Engineer: A phenylalanine on a loop, beside hydrophobic helix residues, marks this site on L-threonylcarbamoyladenylate synthase.

The target sequence is: MPDTYDLSDSAQLLAGMRQARQAIGRGELVIVPTDTVYGVAADAFSAAAVAKLLSAKGRDRTSPPPVLIANRAMATALAEHLPESLDPLLEMHWPGPLTIIVRARPSLGWDLGDTNGTVALRIPAHPLTAELLEDTGPLAVSSANLHGMPAPHTAGRAAGMIGGAVAVVLDAGEVGEGYEPHEKQNGSTIIDASRDDGLLRIVRQGVLSEETIRELVGDDALTVDAPEAEPPVEEAPVEEPPVEEASAKDD

The starting minibinder is: MKDKEKFIEILSKELKKALKKMGLEDEIDFAEKALKIILNKPDRESAKNYFRFLMFLILDKRSKMTDEEIRRYADGFFDEVYERFEEEEKKK

The two are predicted to dock like this:
Amino acid sequence: MPDTYDLSDSAQLLAGMRQARQAIGRGELVIVPTDTVYGVAADAFSAAAVAKLLSAKGRDRTSPPPVLIANRAMATALAEHLPESLDPLLEMHWPGPLTIIVRARPSLGWDLGDTNGTVALRIPAHPLTAELLEDTGPLAVSSANLHGMPAPHTAGRAAGMIGGAVAVVLDAGEVGEGYEPHEKQNGSTIIDASRDDGLLRIVRQGVLSEETIRELVGDDALTVDAPEAEPPVEEAPVEEPPVEEASAKDD
Amino acid sequence: MKDKEKFIEILSKELKKALKKMGLEDEIDFAEKALKIILNKPDRESAKNYFRFLMFLILDKRSKMTDEEIRRYADGFFDEVYERFEEEEKKK
Repeated sequence: MPDTYDLSDSAQLLAGMRQARQAIGRGELVIVPTDTVYGVAADAFSAAAVAKLLSAKGRDRTSPPPVLIANRAMATALAEHLPESLDPLLEMHWPGPLTIIVRARPSLGWDLGDTNGTVALRIPAHPLTAELLEDTGPLAVSSANLHGMPAPHTAGRAAGMIGGAVAVVLDAGEVGEGYEPHEKQNGSTIIDASRDDGLLRIVRQGVLSEETIRELVGDDALTVDAPEAEPPVEEAPVEEPPVEEASAKDD
Repeated sequence: MKDKEKFIEILSKELKKALKKMGLEDEIDFAEKALKIILNKPDRESAKNYFRFLMFLILDKRSKMTDEEIRRYADGFFDEVYERFEEEEKKK
């Protein structure tokens, strides 16, 4: 049974953040809020902790998790190169629901799985998780759902699905407010920025629309051409059906 | 590690000296704060991986070193301080 901390209570906030840092430091998993959905987090520099995360999700090494970071400097330290074509996106949507796939520095000592030399990076727009990231460094984080299940917007739903695999649950109430899913895709939008020519490819439209991306970077910065060896892309979490939709199924 | 705080103190002192030699005095306060994160790493290998990441944070585009040179420097620096700490602990 994980320990759950209600972060709206000031005493639990202090204890919860401390316990989350300590659990990460022991190589254990933590459920954390983000601006989109709740995630399950592991120390990105602990191969054993990342393996626990993949196991909790029912995934293998072909589905490496994204890495959440606290700031742009961390992206520069983890990425081999950040193409200038990204700059308008990063200025507008980092922090936010934007994930970029870049080539990782080959000299890093981490093992996220079968990454084909890439890493998916995001600066989340949730202040408590941003604070945690400053205190732990980069965390490998996936949506806190079992494979094939909707990504959770509440800590109770996250804990109900994967709470048996984690030490700590940070409950910041309902998350994802203010974002509109794209065709029930309630996670971040993912941009492949790993190409040598600096062109960007939209590989998953989440809560940031393709139109929003095009308006920021311009058509000349985008391509539809997939590389021969595509980077792994985390499967988009889905939003739960509305209550009205569930009622219709009973007929 | 029996005394992680002592190890971090030694590592911080040596890193401060190195940063001064490189003309990177403006990075010292950040480095001292960031080194404390090592207290919360579960084993030597995870701590060393984090230290390497910290060296990329500080040195990339601020030194003439290549990525491989930064990795080797970081690994050698960490290992040398760790072994010195271990030898001093044996005297107790």

How do they meet?

Analyst: The binder's N49, Y50 and F53, on helix 3, gather around that phenylalanine, target F45. Binder K41 pairs with target D43, and binder D60 and D67 with target R105. All structures and outcomes here are computed, not measured, and real binding may differ.

Engineer: How does the design with K41N, F53Q, F56L and R71H fare against the start?

Analyst: It is predicted to fare far worse, with no reliable placement. The mutations remove the charge facing target D43, the ring between target F45 and L78, the ring against target L108, and the arginine against target S107. Any of these losses could matter.

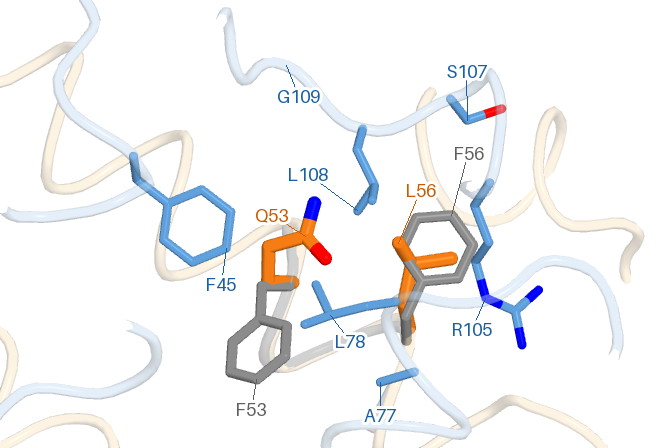
F53Q and F56L laid onto the earlier pose near target F45, L78 and L108, with old side chains gray, new ones orange and target residues blue. In every panel, a dashed line is a polar contact in that particular model; the description keeps to bonds found in a majority of the models.

Engineer: Do M22L, I37V, D43F and R52L enhance affinity?

Analyst: Yes, predicted affinity is enhanced. On helix 2, V37 rests against target D135 and T136 as isoleucine did. L52, like the arginine, only grazes target S107 to G109, and binder positions 22 and 43 still lack stable contacts. Elsewhere, binder N40 gains backbone hydrogen bonds to target G25 and R26, and binder K41 meets that glycine. No single mutation can be credited, and all four enter the parent sequence, the best design so far.

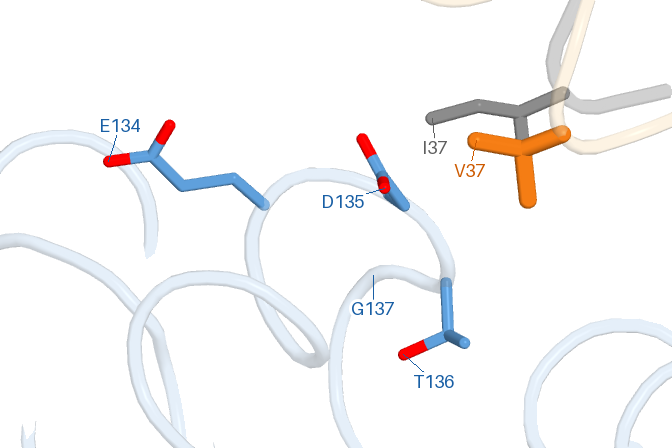
I37V beside target D135 and T136.

Engineer: Are P42N, R62K and R71V likely to strengthen binding?

Analyst: No, they are expected to weaken it, so the parent sequence stays. In the binder's loop, N42 forms a backbone hydrogen bond to target G25, which proline only brushed. However, binder N40 loses its backbone bonds, V37 leaves target D135, and the short V71 hardly reaches target S107. Binder position 62 stays off the interface.

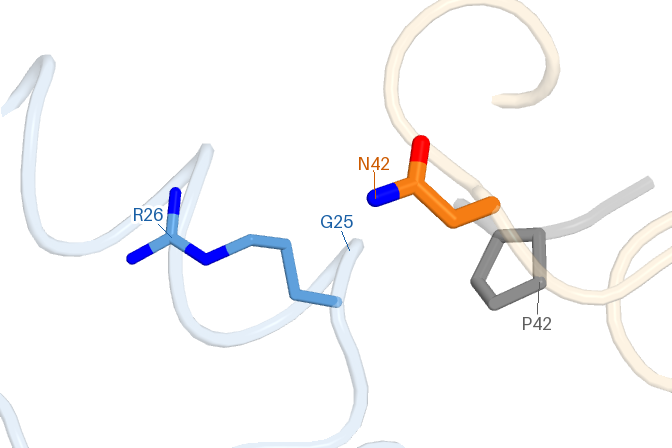
P42N beside target G25 and R26.

Engineer: How do K33E, V37M, F53Y and F56W fare?

Analyst: Far worse in the prediction, which finds no dependable pose. Binder F53 normally sits among target F45, M74, A77, L78 and P138, where a tyrosine hydroxyl may lack a partner. The larger W56 and M37 might also crowd the target, while binder K33 has no steady contact to lose.

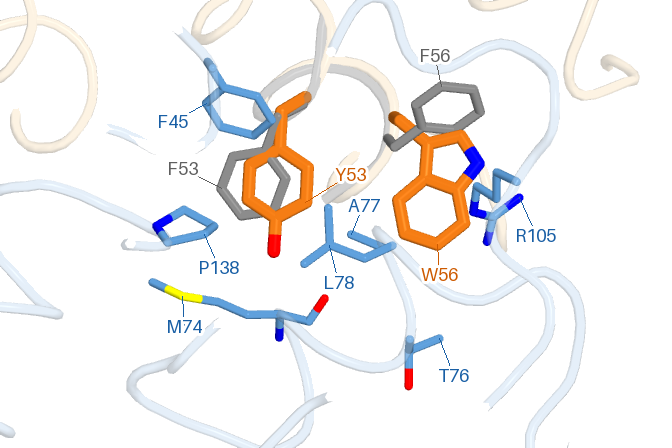
F53Y and F56W laid onto the earlier pose near target F45, M74, A77 and R105.

Engineer: Does a design with V37E, N40S, Y50A and L52K show enhanced affinity?

Analyst: No, modelled affinity is greatly diminished, and the binder's position is uncertain. Y50A removes a ring that lies against target F45, while V37E puts a negative charge beside target D135. Lost packing and repulsion are plausible causes, though neither is isolated.

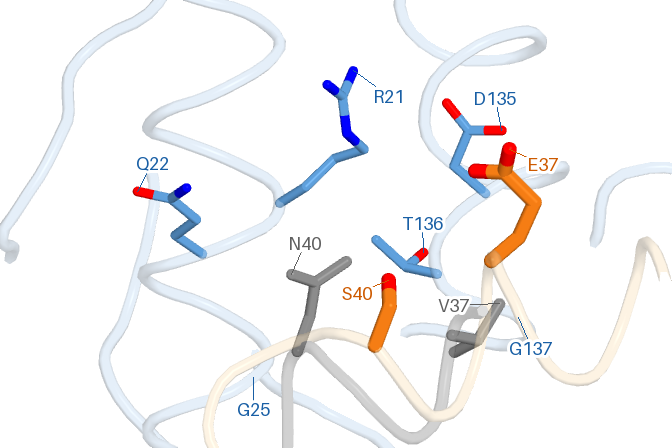
V37E and N40S laid onto the earlier pose near target G25, D135 and T136.

Engineer: Are K41Y, L52Y and D60F likely to tighten binding?

Analyst: No, binding is predicted to be much weaker, without a settled pose. In the parent sequence, K41 forms a salt bridge with target D43 and a hydrogen bond to the backbone of target T136, while binder D60 pairs with target R105. Uncharged rings cannot replace those salt bridges, which may explain the drop.

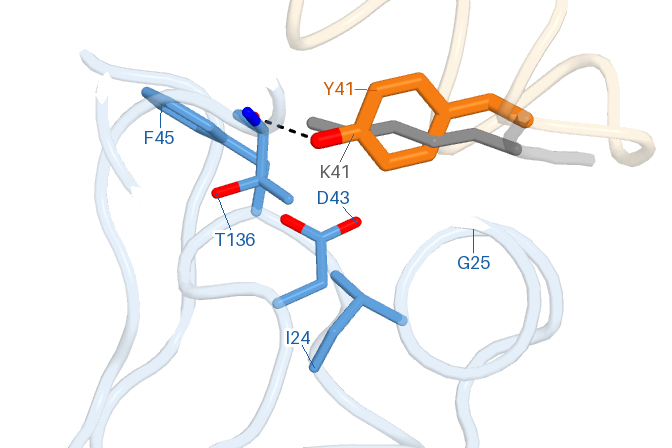
K41Y near target G25, D43 and T136.

Engineer: How does the combination V37I, F53L, K61H and D67N compare with the parent sequence?

Analyst: It is computed to fare far worse, with no convincing complex. V37I restores the starting residue, and binder K61 only skims target T76. Likelier causes are F53L, which offers less surface to the hydrophobic patch around target M74, and D67N, which neutralizes a partner of target R105.

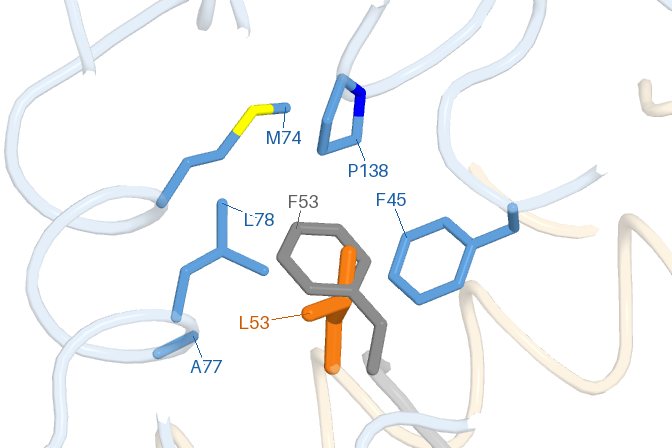
F53L among target F45, M74, A77, L78 and P138.

Engineer: Is affinity enhanced by K33L, P42E, E45D and N49D?

Analyst: No, it is predicted to be diminished. Binder D49 still touches target F45 and G109 but loses the hydrogen bonds to their backbones, perhaps because aspartate lacks asparagine's donor group. Binder D45 loses a faint contact with target F45. Binder E42 gains a backbone bond to target G25, while those from binder N40 disappear.

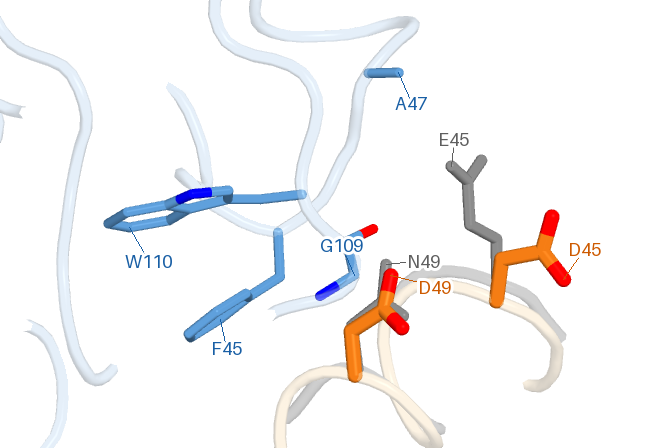
N49D and E45D near target F45, A47 and G109.

Engineer: Should I10F, N40G, E45Y and D67Y strengthen binding?

Analyst: No, the expectation is far weaker binding, with no trustworthy pose. D67Y removes a salt bridge to target R105. Binder N40 bonds through its backbone, which glycine retains, but glycine could loosen helix 2. Binder positions 10 and 45 have little or no contact beforehand.

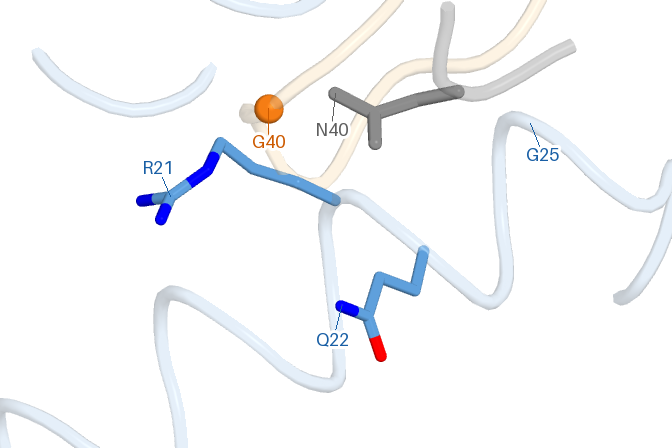
N40G laid onto the earlier pose near target R21, Q22 and G25.

Engineer: How does a design carrying N49H, F53L and D67Y fare?

Analyst: Far worse, by prediction, and it cannot be placed reliably. It replaces the amide that bonds to target F45 and G109, the ring in the hydrophobic patch, and an acid facing target R105. Their separate costs are unknown.

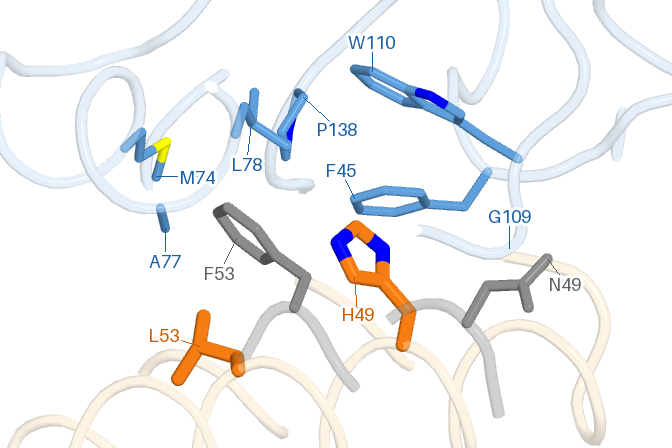
F53L and N49H laid onto the earlier pose near target F45, L78 and G109.

Engineer: Do V37A, F56Y and E68H give enhanced affinity?

Analyst: No, computed affinity is diminished. Binder Y56 keeps the ring's contacts with target A77, R105 and L108 and adds a hydrogen bond to target S107, which binder H68 no longer brushes. But the small A37 loses target T136 and scarcely reaches target D135, and binder N40 loses its backbone bonds. Those losses may outweigh the gain.

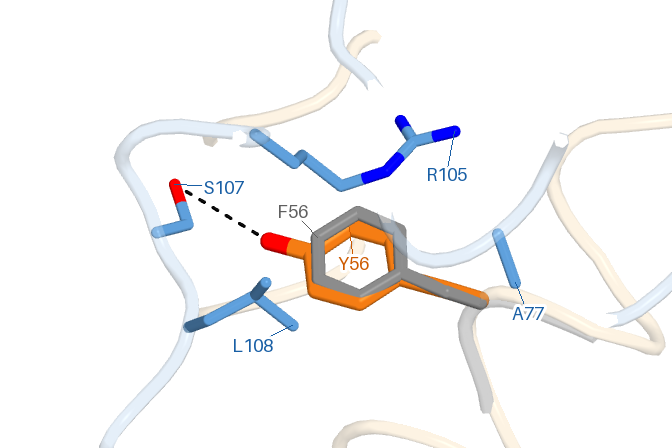
F56Y beside target A77, R105, S107 and L108.

Engineer: Are L39E, P42N and A47S likely to strengthen binding?

Analyst: Yes, stronger binding is predicted, and this becomes the parent sequence. Binder N42 lies against target G25 and R26 and bonds to the glycine's backbone, plausibly through the backbone NH that proline lacks. Binder F43 now meets target R26, and binder S46 meets target F45 and S46, although binder N40 loses its bonds. Binder E39 and S47 make no stable contacts. Since P42N also appears in a poorer design, the accompanying mutations seem to matter.

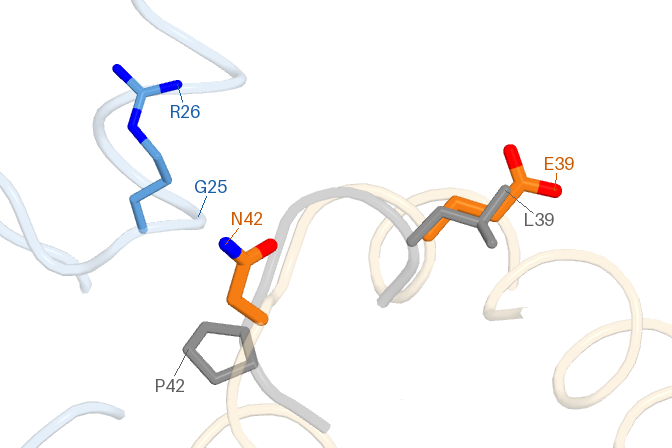
P42N and L39E near target G25 and R26.

Engineer: How do F7L, K33E and F85W fare against that parent sequence?

Analyst: About equally in the prediction, so they are not kept. None of these binder positions, on helices 1, 2 and 4, holds a lasting target contact before or after.

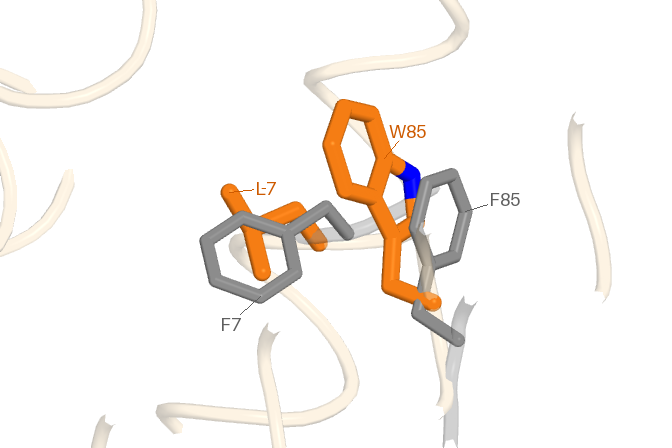
F7L and F85W, with no target residue close enough to draw.

Engineer: Does the design with E45L, F53V, F56Q and D60Y show enhanced affinity?

Analyst: No, expected affinity falls sharply, and no clear pose emerges. Binder V53 is probably too short for the hydrophobic patch, Q56 replaces the ring against target A77 and L108 with a polar group, and D60Y gives up a salt bridge to target R105.

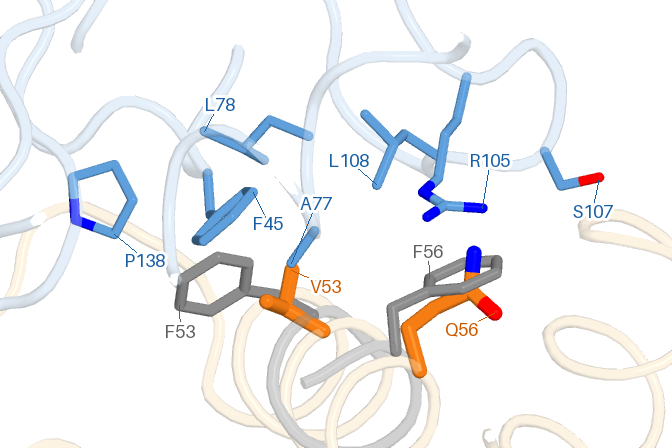
F53V and F56Q laid onto the earlier pose near target F45, A77, R105 and L108.

Engineer: Are N42D, F53W and L57Y likely to improve binding?

Analyst: No, they are predicted to weaken it greatly. Binder W53 touches the same patch as phenylalanine, Y57 still meets target A73 and A77, and binder D42 keeps the backbone bond to target G25. However, binder K41 loses its bond to target T136, and binder F56 leaves target A77. The bulkier rings may shift their neighbours, but the contacts explain so large a drop only partly.

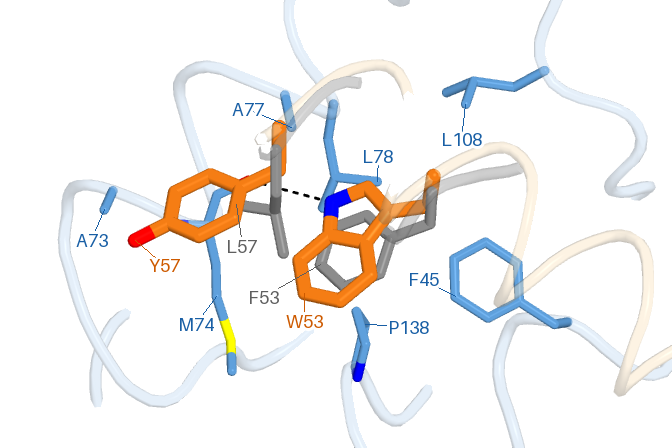
F53W and L57Y near target F45, A73, M74 and A77.

Engineer: Which design is best overall?

Analyst: The one carrying M22L, I37V, D43F and R52L together with L39E, P42N and A47S. It is predicted to bind far better than the start, with a confidently modelled interface.

Its sequence is: MKDKEKFIEILSKELKKALKKLGLEDEIDFAEKALKVIENKNFRESSKNYFLFLMFLILDKRSKMTDEEIRRYADGFFDEVYERFEEEEKKK

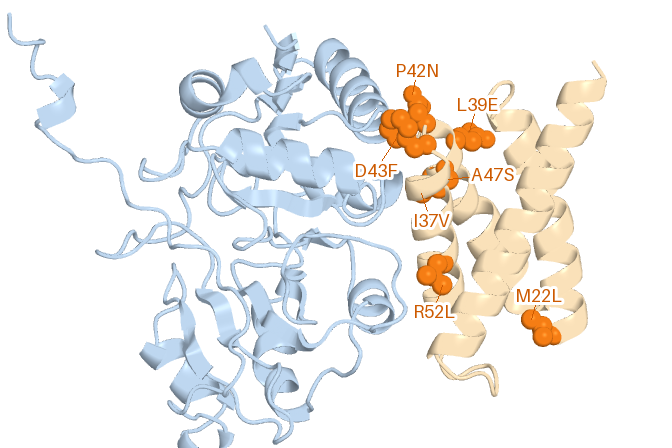
The final complex, with the target pale blue, the binder pale orange and side chains that differ from the start as orange spheres.

Engineer: What does this target want from a binder?

Analyst: The predictions favor a closely fitted hydrophobic face on helix 3. That means phenylalanine at 53 for target F45, M74, A77, L78 and P138, supported by the binder's aromatic Y50 and F56 and aliphatic L57. Around it, they favor lysine at 41 for target D43, acids at 60 and 67 for target R105, and asparagine at 49 for the backbone of target F45 and G109. At the edge, the best design has valine at 37 against target D135 and T136, and a backbone bond from position 42 to target G25.

They disfavor designs that remove those salt bridges or put an acid at binder position 37 or 49. Every design replacing F53, whether with something smaller, larger or more polar, is predicted to fare far worse. Because the mutations always come in groups, each of these preferences remains an inference.